User: The target is an ATP-binding protein from Chlorobiales.

Target sequence: MSDKIRATLTIQSRTGELERARQFVREAALKFGFPPSEAEKIVLATDEACTNVICHGYNSDPTHKIHIAIETNGKSFAVMIDDEGKSYDLRKHVTPDMKKYFEERHRGGLGIKLIRLLVDEIEYAAHGSHNRLTLTKHLPNSDA

Starting minibinder sequence: MSEEEREELERLKIRVRTLGKIAEAEVSPEMAERILEEVDEMMEELGDDIEKKFELLDTAVDILAEAIAKREEEKKKRQ

The predicted pose of the binder on its target:
Amino acid sequence: MSDKIRATLTIQSRTGELERARQFVREAALKFGFPPSEAEKIVLATDEACTNVICHGYNSDPTHKIHIAIETNGKSFAVMIDDEGKSYDLRKHVTPDMKKYFEERHRGGLGIKLIRLLVDEIEYAAHGSHNRLTLTKHLPNSDA
Amino acid sequence: MSEEEREELERLKIRVRTLGKIAEAEVSPEMAERILEEVDEMMEELGDDIEKKFELLDTAVDILAEAIAKREEEKKKRQ
């Protein structure tokens, strides 16, 4: 069963707020009809995206805010993460060097490789001082 | 360890736990439990070795993510 969802949440730019974001996305994903394991993929991808904004966009300054919006259409579930921080298109930050990858992970979030595992589509737009990362996951096909 | 290191370590633990739940449901409960138990044991053994703890957790993420990715590829090939 899939319900149409349009919802928003605003969090402060600090890691203590990430549990709010996780619960917001988890509840919406389950209501939309994702099995629990698929919902957790979207939740983790959202968590990583918000971590990237906190660490790279706002340099861990908690006075800034992150806006999370959820929209659904048919079988698609989209999470939009909006910020006004420094532009950081995670799709362009691929590192094949495992040593450098380890050094960067404890300061930021997951690389694009892991996020691509978790969701079906990733879109990024930066206009002036506004950035939007959109993570899209589709409901699995029903089998007979 | 610093507060920043503690927060980062906690984020890595959440990543491992989440991937473990996914792997338990989609790949193998036995494999997921074994990896999570080994991580818990090694985290305790590493004590104050923060760099090794980060390396352990990052490795666990890679192992679990690869297992999930292989299962996803198998599902797509059947479609």
């Amino acid at each position: 069963m899939s319900d149409k969802i349009r919802a928003t949440l605003t969090i402060q730019s600090r890691t203590g707020e990430l549990e709010r974001a996780r619960q917001f996305v988890r509840e919406a994903a389950l209501k939309f009809g994702f099995p629990p394991s698929e919902a957790e993929k979207i939740v983790l991808a959202t968590d990583e995206a918000c971590t990237n904004v906190i660490c790279h966009g706002y340099n861990s300054d908690p006075t800034h805010k992150i806006h999370i919006a959820i929209e659904t259409n048919g079988k698609s579930f989209a999470v939009m993460i909006d910020d006004e921080g420094k532009s950081y298109d995670l799709r362009k930050h691929v590192t094949p060097d495992m040593k450098k990858y380890f050094e960067e992970r404890h300061r930021g979030g997951l690389g694009i490789k892991l996020i691509r595992l978790l969701v079906d589509e990733i879109e990024y737009a930066a206009h002036g001082s506004h950035n939007r990362l959109t993570l899209t996951k589709h409901l699995p096909n029903s089998d007979a | 360890m610093s507060e920043e290191e503690r927060e980062e370590l906690e984020r890595l633990k959440i990543r491992v736990r989440t991937l473990g739940k996914i792997a338990e449901a989609e790949v193998s409960p036995e494999m997921a439990e074994r990896i999570l138990e080994e991580v818990d044991e090694m985290m305790e053994e590493l004590g104050d070795d923060i760099e090794k703890k980060f390396e352990l957790l990052d490795t666990a993420v890679d192992i679990l993510a690869e297992a999930i990715a292989k299962r996803e590829e198998e599902k797509k090939k059947r479609q």

Reply: Every structure and change in binding described here comes from computation, not from measurement.

User: Is D58S, in the binder's third helix, predicted to weaken or strengthen binding?

Reply: Neither; predicted binding is steady. D58 rests against the target's F102 and forms a salt bridge with its R105. Serine keeps no lasting contact, so those interactions appear dispensable. The starting design remains the parent sequence, the best so far, on which each mutant is built.

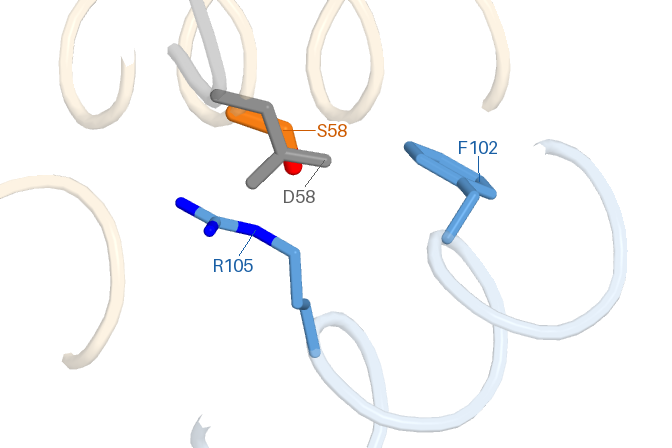
D58S near target F102 and R105, with the old side chain gray, the new one orange and target residues blue. Only one of the repeated predictions is pictured each time, with dashes for its possible hydrogen bonds; the text follows the consensus of the predictions, so the two can differ.

User: Does V61T, also in helix 3, reduce predicted binding?

Reply: No, it increases it. V61 touches the target's R105 and L110, whereas threonine, similar in size but polar, has no stable partner. Binder R15 also loses target L110, and binder D58 loses its salt bridge. These losses don't explain the gain, but V61T joins the parent sequence.

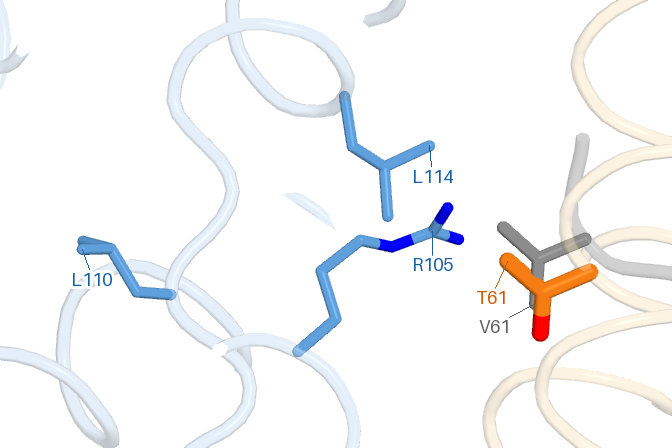
V61T with target R105, L110 and L114.

User: True or false: R15D, in helix 1, is predicted to bind less tightly than the parent sequence.

Reply: True, far less tightly. R15 lies against the target's L44 and pairs with its E48. With aspartate, no reliable binding arrangement emerges, probably because a negative charge is repelled by the target's acidic D47 and E48. The replacement is dropped.

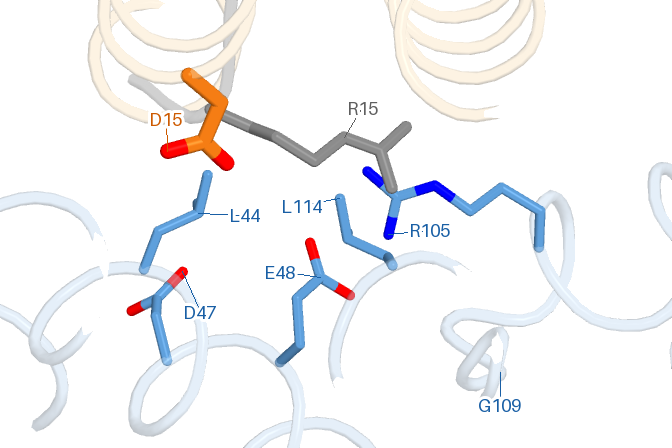
R15D with target L44, D47, E48, R105, G109 and L114.

User: Rate M42G, in helix 2: is it expected to help, hurt or be neutral?

Reply: It helps in the prediction. Neither methionine nor glycine keeps contact with the target, so the interface offers no explanation, and any effect is presumably indirect. M42G is carried forward.

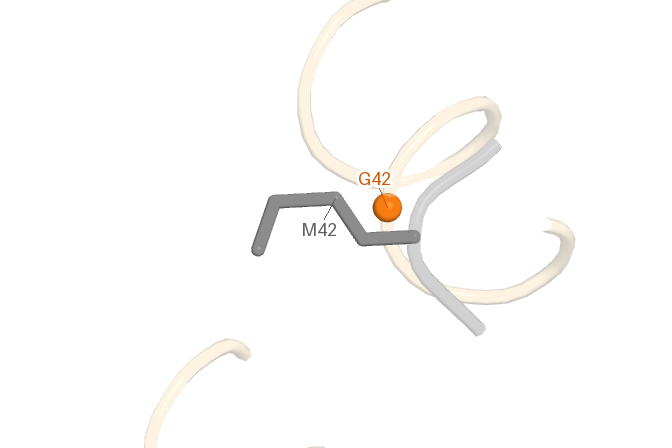
M42G, with no target residue close enough to be drawn.

User: Does going back to valine with T61V weaken or strengthen modelled binding?

Reply: It weakens modelled binding. T61 only grazes the target's L110, and valine sits more fully against it, but binder R11 loses its salt bridge to target E48. This agrees with the earlier comparison: more nonpolar contact here is not necessarily better. T61 stays.

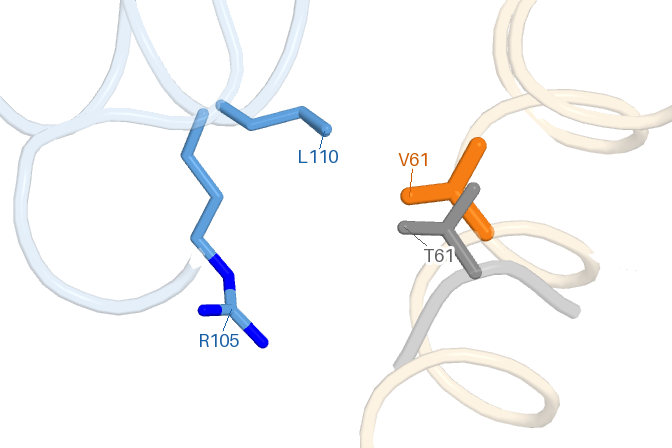
T61V beside target R105 and L110.

User: Is A65L, in helix 3, expected to reduce binding?

Reply: Yes, it reduces predicted binding. A65 just brushes the target's L114 and L117. Leucine reaches target F102 and L114, but binder F54 loses target H106, and binder I68 loses target L117. The larger side chain may prop the helix away from its other partners, and A65 is kept.

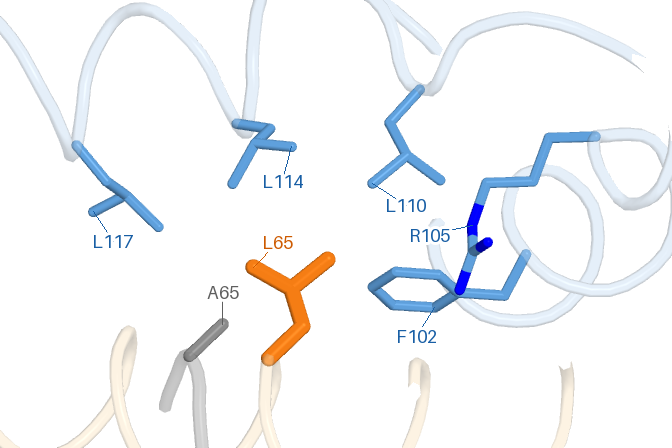
A65L with target F102, R105, L110, L114 and L117.

User: True or false: I14R/F54Q, which alters helices 1 and 3, has weaker predicted binding than the parent sequence.

Reply: True, it is predicted to bind less tightly. I14 leans on the target's R22, and arginine keeps that contact while bringing like charges together. Glutamine gives up F54's contact with target H106. Binder R15 and T18 also lose contacts. Either replacement could be responsible, and neither is kept.

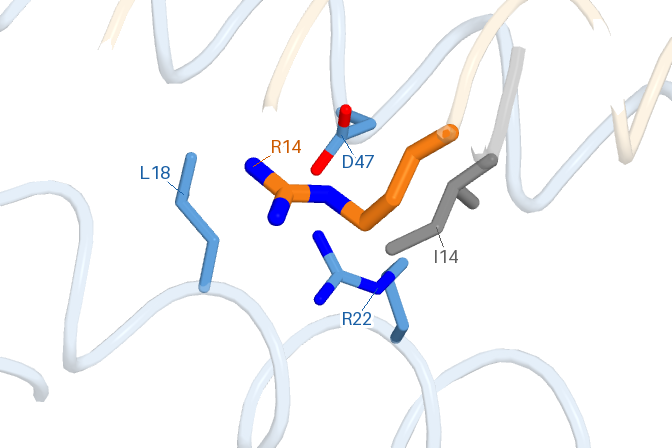
I14R with target L18, R22 and D47.

User: How does L19Y, in helix 1, rate: helpful, harmful or neutral?

Reply: It hurts predicted binding badly. L19 nestles against the target's L44, a natural pairing of nonpolar side chains. With tyrosine, the binder has no dependable placement, suggesting that the larger ring and its hydroxyl don't fit. L19 stays.

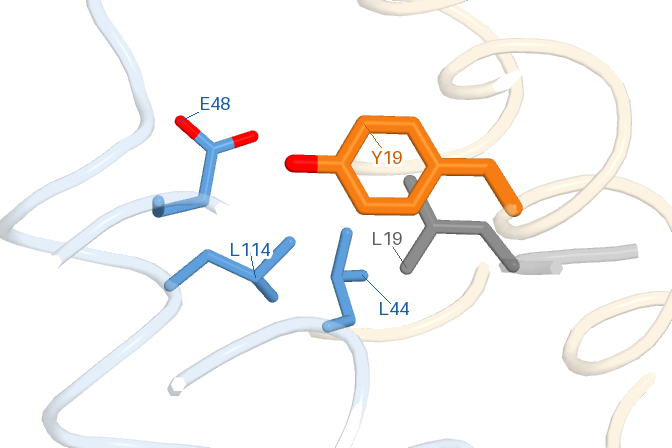
L19Y with target L44, E48 and L114.

User: Should R11H/R15L, both in helix 1, weaken or strengthen binding?

Reply: Neither; computed binding is about level. Both arginines give up salt bridges to the target's E48. Histidine instead hydrogen-bonds to target D47 and touches target T15, L18 and T51, while leucine preserves R15's contacts with target L44 and L110. The binder shifts, and its F54 and I68 lose their contacts.

The new interactions may offset the losses, so a positive charge at position 15 seems optional, at least alongside H11. The parent sequence is unchanged.

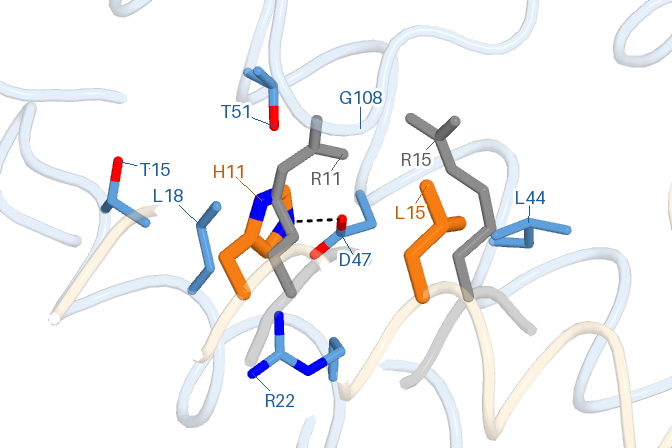
R11H/R15L with target T15, L18, R22, L44, D47, T51 and G108.

User: Does I14F, in helix 1, lower the predicted affinity?

Reply: No, it raises predicted affinity greatly. I14 touches the target's R22, while phenylalanine extends across R22, L44 and D47. A flat aromatic ring plausibly suits both the arginine and the nonpolar leucine. Binder E7 also gains a hydrogen bond to the backbone of target G16, though binder E26 loses one to target S37. I14F enters the parent sequence.

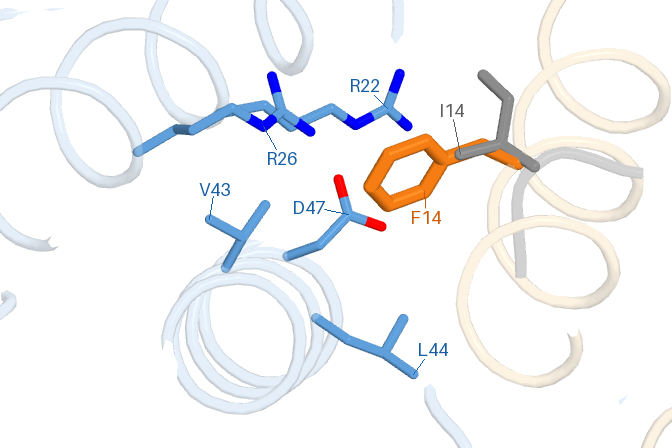
I14F with target R22, R26, V43, L44 and D47.

User: True or false: D58N, in helix 3, is modelled to bind less tightly than the parent sequence.

Reply: False; modelled binding is roughly equal. D58 now hydrogen-bonds to the target's H106, whereas neutral asparagine only skims target R105 and H106. Binder E7 loses hydrogen bonds as well. As with serine, the charge at position 58 seems to matter little. D58 remains.

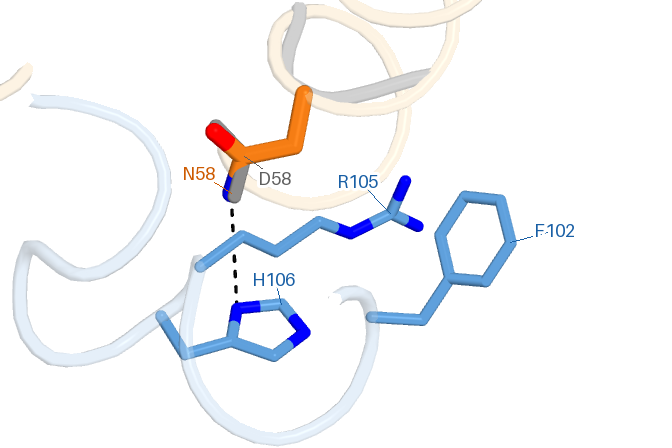
D58N near target F102, R105 and H106.

User: Rate E26I/E72T, in helices 1 and 3: helps, hurts or neutral?

Reply: It hurts, according to the prediction. Both glutamates form salt bridges with the target's K41, although E26 also lies near the acidic target E38. Isoleucine finds no lasting partner, and threonine touches target L117 instead. Leaving K41 without either bridge is a likely cost, but the replacements can't be judged separately. Both glutamates stay.

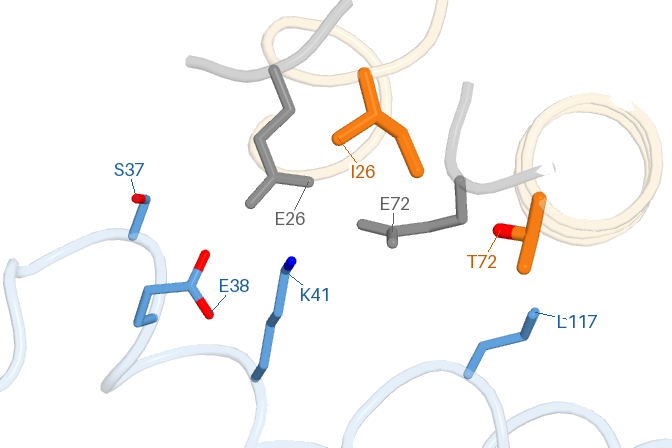
E26I/E72T with target S37, E38, K41 and L117.

User: Is binding predicted to weaken or strengthen with T18E, in helix 1?

Reply: It is predicted to weaken. T18 sits against the target's E40 and L44. Glutamate gains a salt bridge to target R26, but gives up that packing and brings its charge close to E40. The bridge apparently fails to compensate, so T18 is retained.

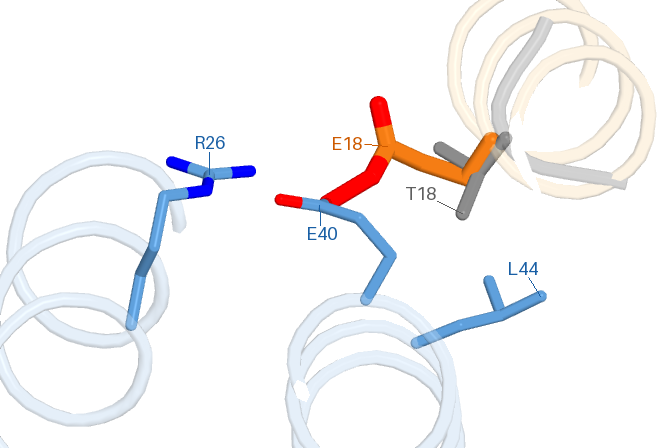
T18E with target R26, E40 and L44.

User: Does E8I/R11K, early in helix 1, reduce computed binding?

Reply: No, computed binding increases. Position 8 has only glancing contact with the target either way. R11 pairs with target E48 and hydrogen-bonds to the backbone of target G108. Lysine loses that hydrogen bond but bridges both D47 and E48, while still touching target T51. Binder L19 also gains target L114, and binder E26 regains target S37.

Lysine's fit to the acidic pair is a plausible reason, though neither replacement is tested alone. Both join the parent sequence.

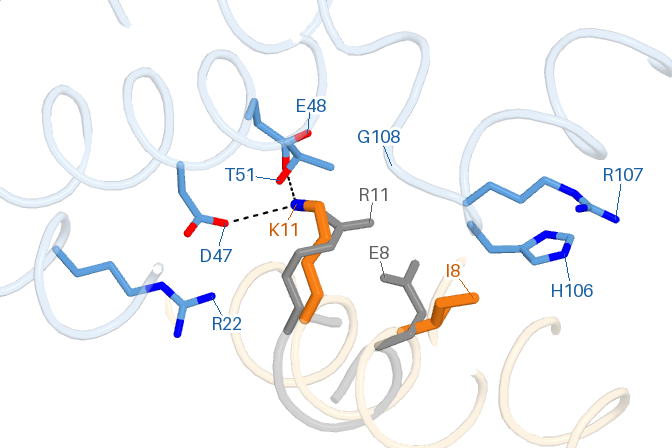
E8I/R11K with target R22, D47, E48, T51, H106, R107 and G108.

User: True or false: T61W, in helix 3, is expected to bind less tightly than the parent sequence.

Reply: True, predicted binding is far weaker. T61 has no persistent target contact. Tryptophan reaches the target's L110, but binder F14 loses target L44, binder R15 loses target L114, and binder E7 loses its hydrogen bond to target T15. The bulky ring may unseat helix 1, and it is not kept.

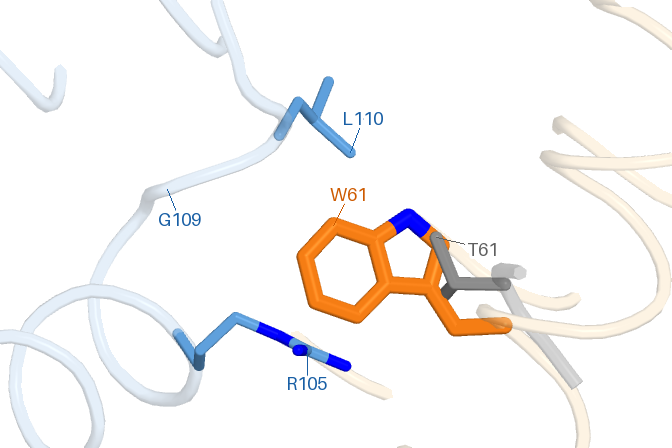
T61W with target R105, G109 and L110.

User: Would T18M/T61Y, in helices 1 and 3, help, hurt or be neutral?

Reply: It hurts predicted binding severely. In the parent sequence, T18 meets the target's E40 and L44, while T61 stays clear. The mutant yields no trustworthy complex, so its contacts are unknown. Crowding by tyrosine would fit the tryptophan result, but the longer methionine could also contribute. Both threonines stay.

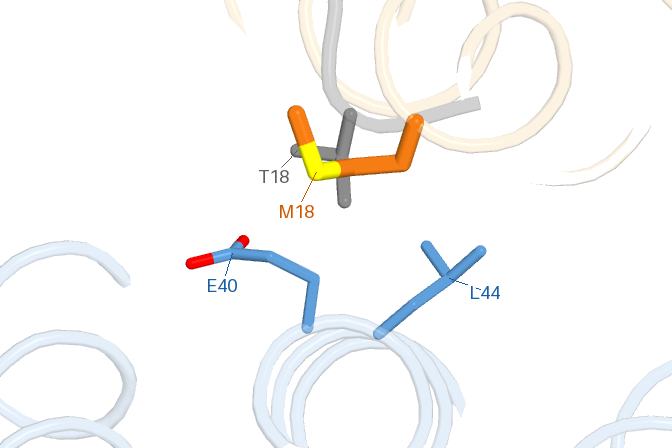
T18M beside target E40 and L44.

User: Does A65Q, in helix 3, weaken or strengthen predicted binding?

Reply: It weakens predicted binding. Alanine lightly touches the target's L114 and L117, while glutamine presses against L114, bringing a polar amide to a nonpolar patch. Since leucine also fares worse, size may be the shared problem. A65 stays.

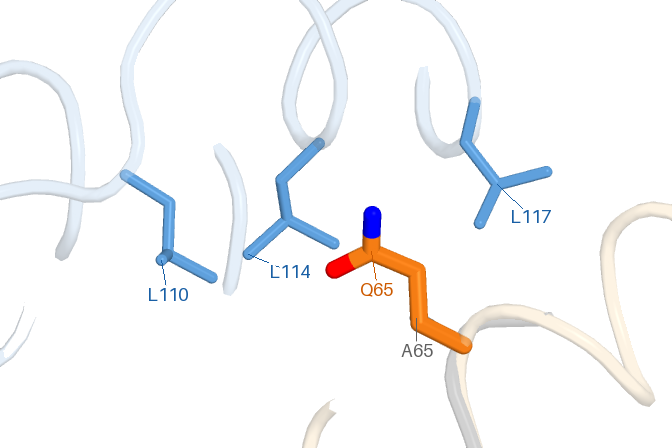
A65Q with target L110, L114 and L117.

User: Which design comes out best overall?

Reply: The design carrying E8I/R11K/I14F/M42G/V61T is predicted to bind far better than the starting one. Its interface is modelled with confidence, though real binding is unknown.

Final sequence: MSEEEREILEKLKFRVRTLGKIAEAEVSPEMAERILEEVDEGMEELGDDIEKKFELLDTATDILAEAIAKREEEKKKRQ

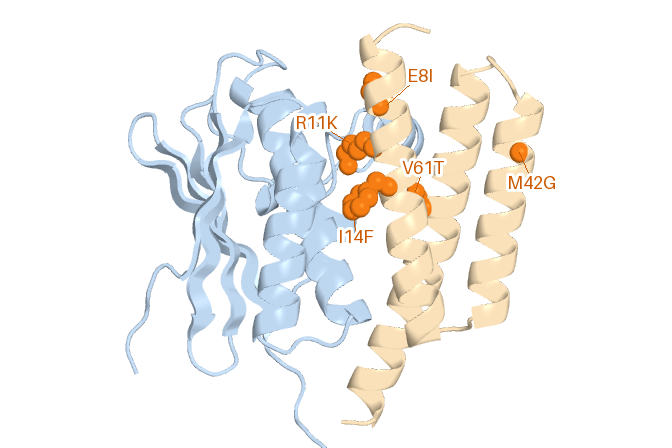
The final complex, with the target pale blue, the binder pale orange and side chains that differ from the start as orange spheres.

User: What does this target want from a binder?

Reply: The predictions favor an interface led by binder helix 1, gathered around the target's L44. The clearest gain comes from an aromatic ring at binder position 14, spanning target R22, L44 and D47. Beside it, the favored residues are a compact threonine at 18 and leucine at 19.

Charges are best matched to the target. Binder K11 and R15 face its acidic D47/E48 patch, although histidine and leucine together do about as well. Binder E26 and E72 flank target K41, and replacing both is unfavorable.

On helix 3, the predictions favor small side chains, threonine at 61 and alanine at 65, while F54 and I68 rest against target H106 and L117. Position 58 tolerates serine or asparagine.

They disfavor acids at binder positions 15 and 18, tyrosine at 19, and added bulk at 61 or 65, where gaining a local contact can come with losing others across the interface.